Mutating a nanobody against a Streptomycetaceae transcriptional regulator

The target was a transcriptional regulator from Streptomycetaceae, or possibly one domain of it: MPYDDSGWRNFGRLGANRSPENVRGGQALGAAMEEALSRQIREGGIRSPVTTNRGLNARLNYLDSDAGRQAMADAGIDVTPRTMKKWFDGTQQPLPANKEKIDTAYWNLRTERFLNNLGAFKQHLNNRGRGTSIEIHPINQDLVDEPARRRNLMGEQAHRFLPNVRYIWDDAVDAMREGDSEKLEEIWDDVIADLDSDWGAYTYVSYVGLGA

The starting nanobody, numbered sequentially along its chain, was: DVQLVESGGGLVQPGGSLRLSCAASGFTSILRIMGWFRQAPGKEREFIGAINVISGRTYYAVSEKGRFTISRDNSKNTLYLQMNSLRPEDTAVYYCAAGTRFYRSLRDADFYDYWGQGTLVTVSS

All structures and effects were computed by comparing predicted interfaces, and none was measured.

The first mutant carried I33A in CDR1. The starting nanobody had no reliable placement on the target, so I33 had no assignable partners. Versus the start, I33A was predicted to bind worse and was dropped. It too could not be placed, leaving the loss unexplained.

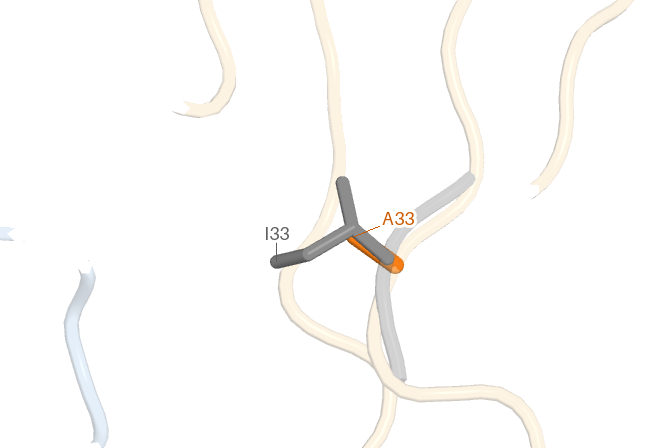
The binder's I33A site, with the old side chain gray and the new one orange; target residues, blue in close-ups, are too distant to appear here. Throughout, dashed lines are the polar contacts of just the one model drawn; the text follows the consensus of the predictions, so the two can differ.

S29D+Y103F added a charge to CDR1 and removed a hydroxyl from CDR3, again at positions without known partners. The pair amounted to a downgrade in predicted binding. Its placement remained uncertain, and neither mutation could be blamed alone.

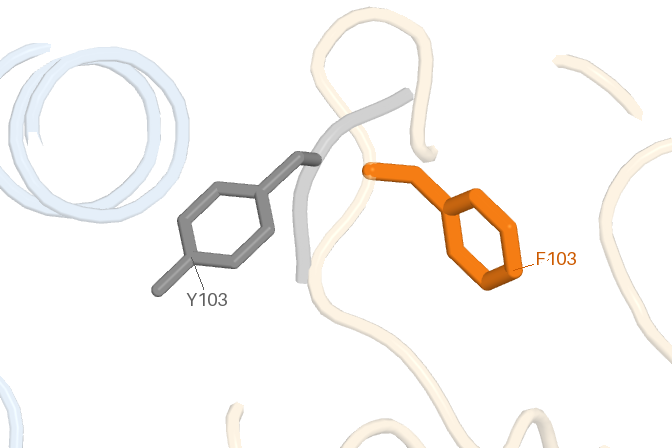
Y103F, with the old binder superposed on the new pose and no target residue near enough to draw.

N52R put a long, positive side chain into CDR2 of the starting nanobody. This mutant was expected to bind less strongly than the start, and it gave no dependable contacts to say why.

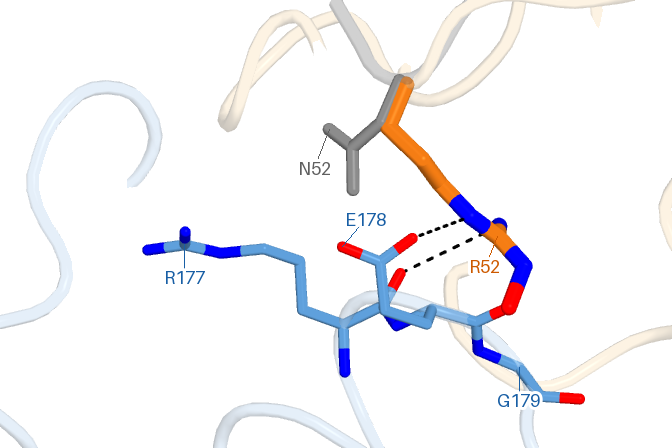
N52R near target R177, E178 and G179, with the old binder superposed on the new pose.

T28I+R57K+R104G changed one residue in each CDR of the starting design. When it was modeled, the complex was stabilized, and it became the current lead. The binder now had a defined pose: I28 made a backbone hydrogen bond to target N108, K57 grazed target E178, and G104 had no lasting contact. Removing the bulky arginine may have let CDR3 settle, but no mutation was tested separately.

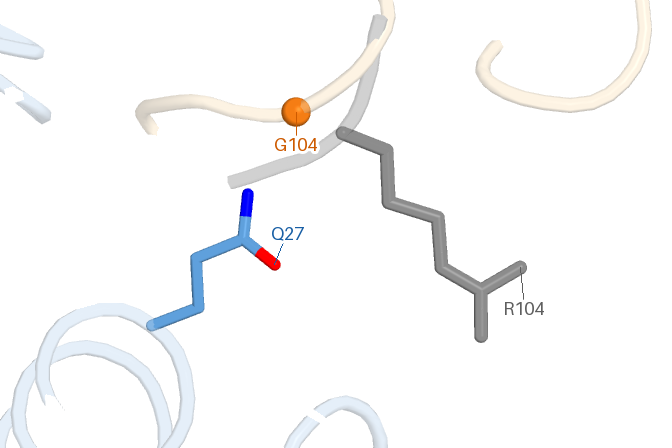
R104G beside target Q27.

In F27G+I30V+F102E, the outgoing F27 had rested on target P2 and T104, and I30 had brushed P2. F102 had lain against target E34, M176 and R177, with a backbone hydrogen bond to E34. According to the model, the mutations greatly decreased binding, and no reliable pose survived. Losing two aromatic rings while placing a carboxylate near the acidic E34 was a plausible cause.

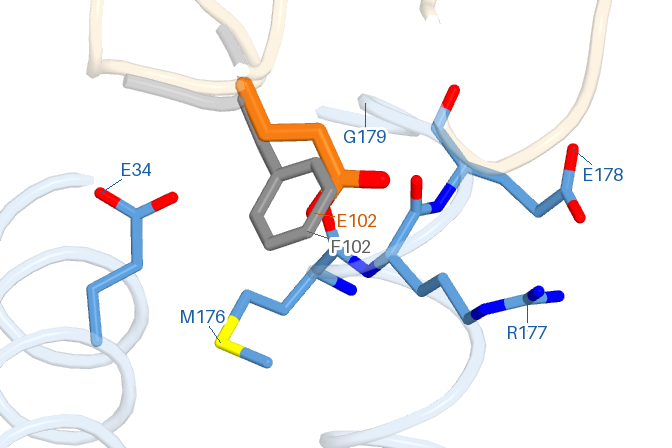
F102E, overlaid on the earlier pose, with target E34 and M176 through G179.

Y59G+T100V replaced a CDR2 tyrosine that hydrogen-bonded to the backbone of target E178 and a CDR3 threonine that just reached target E34. Versus the current lead, it was predicted to bind about equally well and was not kept. G59 lost contact, V100 skimmed target R13 and E34, and binder N77 gained a hydrogen bond to target D74. The tyrosine's bond was apparently either dispensable or compensated.

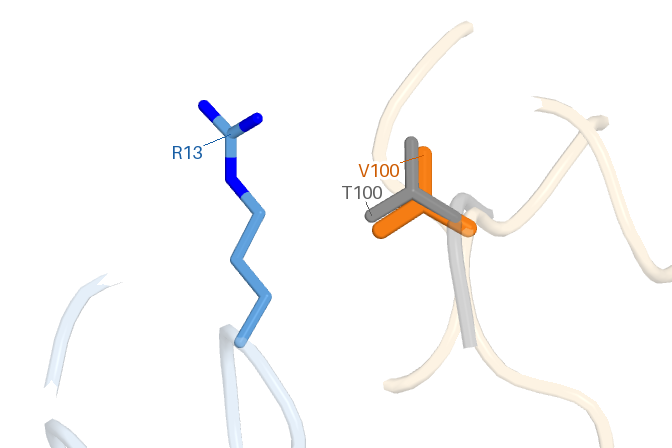
T100V beside target R13.

F27N+N52W+T100W swapped the ring on target P2 and T104 for an amide and introduced two tryptophans. N52 had hydrogen-bonded to the backbone of target R177, while T100 lay at the fringe of the interface. This was a large downgrade in computed binding, and the binder could no longer be placed with confidence. Lost CDR1 packing, crowding by the tryptophans, or both could have been responsible.

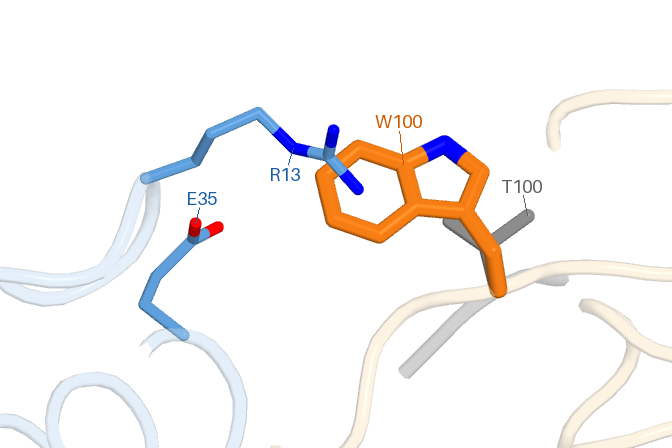
T100W, overlaid on the earlier pose, with target R13 and E35.

I54K changed only the CDR2 isoleucine that sat against target L115 and R177. The mutant was expected to bind far less strongly than the current lead, and it had no settled pose. Lysine probably suited neither partner, bringing a positive charge up to a hydrophobic leucine and an already positive arginine.

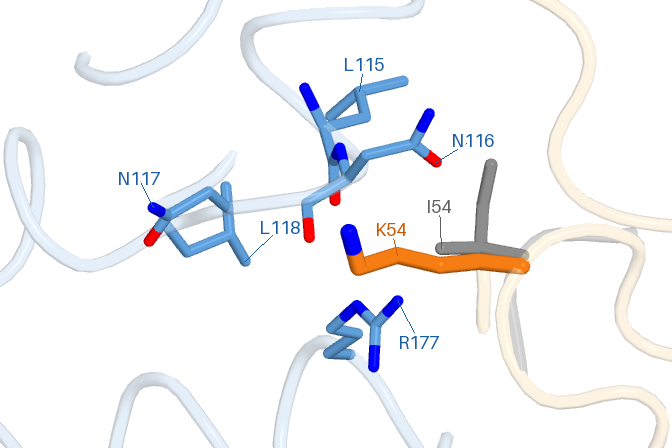
I54K, overlaid on the earlier pose, with target L115 through L118 and R177.

F27Q+T100R+F102Q put glutamines in place of the rings that met target P2 and T104 and target E34, M176 and R177, and an arginine where T100 grazed E34. When it was modeled, the complex was severely destabilized and lost its defined arrangement. Polar side chains seemed poor substitutes for those rings, although the arginine may also have contributed.

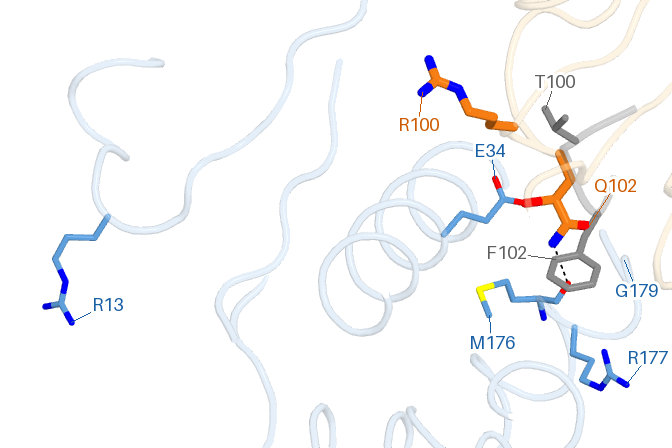
F102Q and T100R with target R13, E34, M176, R177 and G179.

S29A+R101S trimmed two side chains. S29 in CDR1 had nestled against target N108 and T111, with both side-chain and backbone hydrogen bonds to N108, while R101 in CDR3 had scarcely met target E34. According to the model, the pair greatly increased binding, and it became the current lead. A29 kept the packing and backbone bond, and S101 hydrogen-bonded to E34. Binder F102 traded packing on target E34 and M176 for G179, Y103 gained contact with target A31 and a bond to the M176 backbone, and N52 lost its bond to target R177. The short serine may have let CDR3 seat more closely, though the alanine could share the credit.

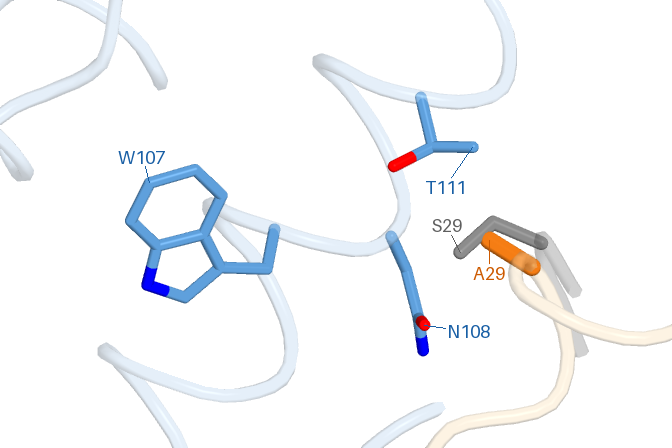
S29A with target W107, N108 and T111.

Y103F now came alone. The tyrosine had lain among target Q27, G30, A31, E34, M176 and L184, hydrogen-bonding to the M176 backbone. Versus the current lead, Y103F was predicted to bind better and was carried forward. F103 gave up that bond but kept those neighbors and added target G179. As the pose shifted, binder N52 bonded to the backbone of target E178, and binder F102 met E178 while S55 left it. This largely nonpolar pocket between helices seemed to prefer a plain ring. The earlier loss with S29D+Y103F may have reflected the aspartate or the different background.

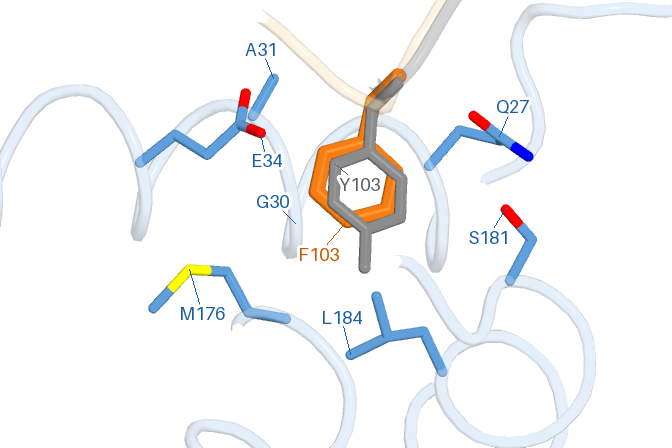
Y103F among target Q27, G30, A31, E34, M176 and L184.

A29S+I54F restored the serine beside target N108 and T111 and enlarged the isoleucine, which now leaned on target R177 and E178. The result was a steep downgrade in predicted binding. S29 regained its side-chain bond to N108 and F54 met target L115 and R177, but the pose moved. Binder N52 lost its E178 bond, and F102 slid back from target E178 and G179 to E34 and M176. The extra hydrogen bond apparently did not repay this rearrangement, which either mutation could have caused.

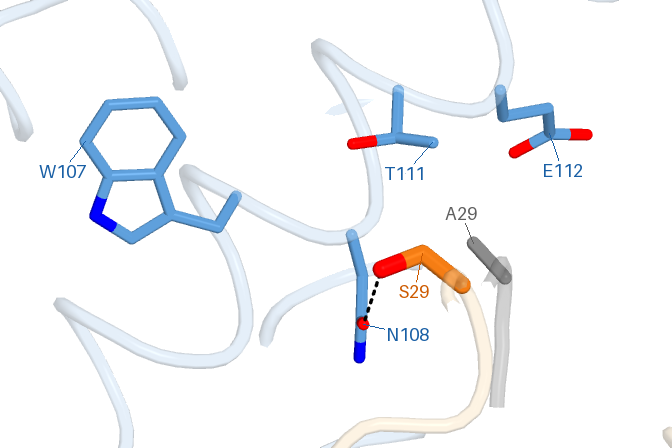
A29S with target W107, N108, T111 and E112.

S101Y+F102V+D113R altered only CDR3. S101 had bonded to target E34, F102 had covered target E178 and G179, and D113 had no regular partner. The mutant was expected to bind less strongly than the current lead. In a shifted pose, Y101 merely rested on E34, V102 kept only its backbone bond to E34, and R113 brushed target D4 and S6. Binder N52 again lost its E178 bond. The missing hydrogen bonds and ring packing probably outweighed the new contacts.

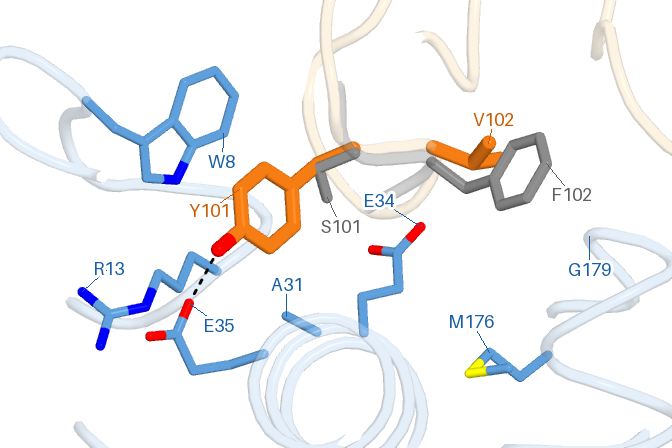
S101Y and F102V with target residues including W8, R13, E34, M176 and G179.

F103G removed the ring from the pocket lined by target Q27, G30, A31, E34, M176, G179 and L184. When it was modeled, the complex was strongly destabilized. G103 made only glancing contact with E34, the pose shifted, and binder N52 and S101 lost their hydrogen bonds. The ring appeared both to fill the pocket and to hold nearby residues in register.

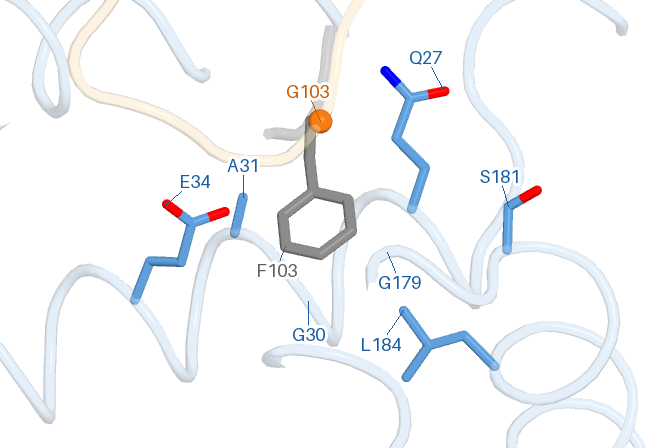
F103G with target Q27, G30, A31, E34, G179 and L184.

I30T+R32Y changed two CDR1 residues, which had contacted target Y3 and L115 respectively. According to the model, the pair sharply decreased binding. T30 left Y3 and only grazed target T111, while Y32 stayed on L115. The binder shifted, with N52 and F102 both letting go of target E178. Lost hydrophobic contact at position 30 was one likely reason, but the broad ring at 32 could also have displaced the binder.

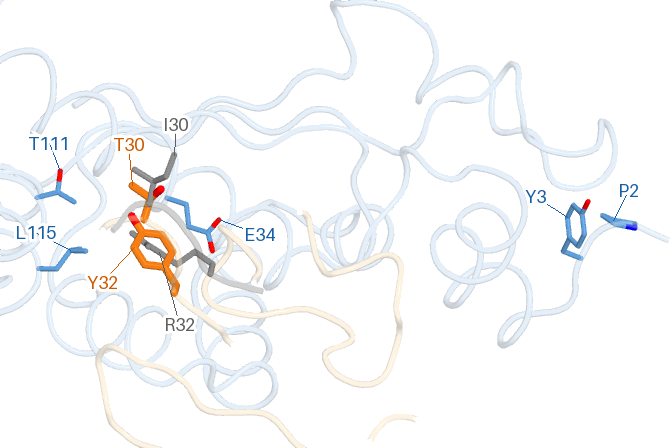
R32Y and I30T with target P2, Y3, E34, T111 and L115.

F103N put a small amide where the ring had spanned target residues from Q27 and A31 across to M176 and L184. Versus the current lead, it was predicted to bind far worse. N103 made side-chain and backbone hydrogen bonds to target E34, and in the shifted pose binder N52 and S55 gained bonds to target R177 and E178. However, the pocket packing vanished, F102 left target E178 and G179, and G104 lost its backbone bond to target Q27. The added polar contacts seemingly could not replace a buried ring.

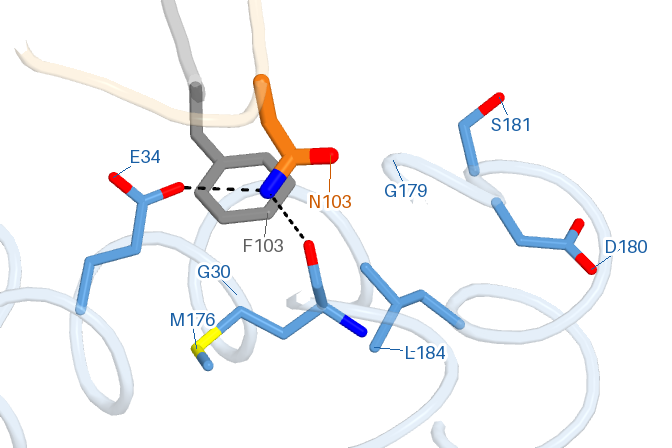
F103N with target G30, E34, M176, G179 and L184.

The best design overall was T28I+S29A+R57K+R101S+Y103F+R104G. It had a confidently modeled interface and was predicted to bind far better than the start: DVQLVESGGGLVQPGGSLRLSCAASGFIAILRIMGWFRQAPGKEREFIGAINVISGKTYYAVSEKGRFTISRDNSKNTLYLQMNSLRPEDTAVYYCAAGTSFFGSLRDADFYDYWGQGTLVTVSS

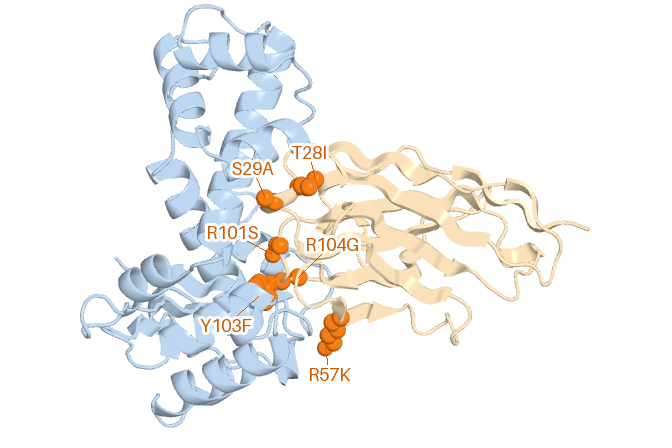
The whole final complex, with the target pale blue, the binder pale orange and the side chains that differ from the start as orange spheres.

Taken together, the predictions favored a binder anchored by phenylalanine at position 103, in the pocket around target A31, M176 and L184. Around it, CDR3 did best with a small hydrogen-bonding residue at 101 facing target E34, a ring at 102 over target E178 and G179, and glycine at 104 beside target Q27, while S105 bonded to target N22. In CDR1, the favored arrangement had backbone bonds from G26, I28 and A29 to target N108, hydrophobic F27 on target M1, P2 and W107, I30 on target Y3, and R32 on target L115. CDR2 contributed N52, bonded to the target E178 backbone, and an aliphatic residue at 54 against target R177 and E178. Most of these preferences came from combined mutations or contacts alone and were therefore tentative. The predictions most clearly disfavored glycine or asparagine at 103 and lysine at 54, and they also went against arginine at 52, alanine at 33 and every combination that removed the ring at 27 or 102.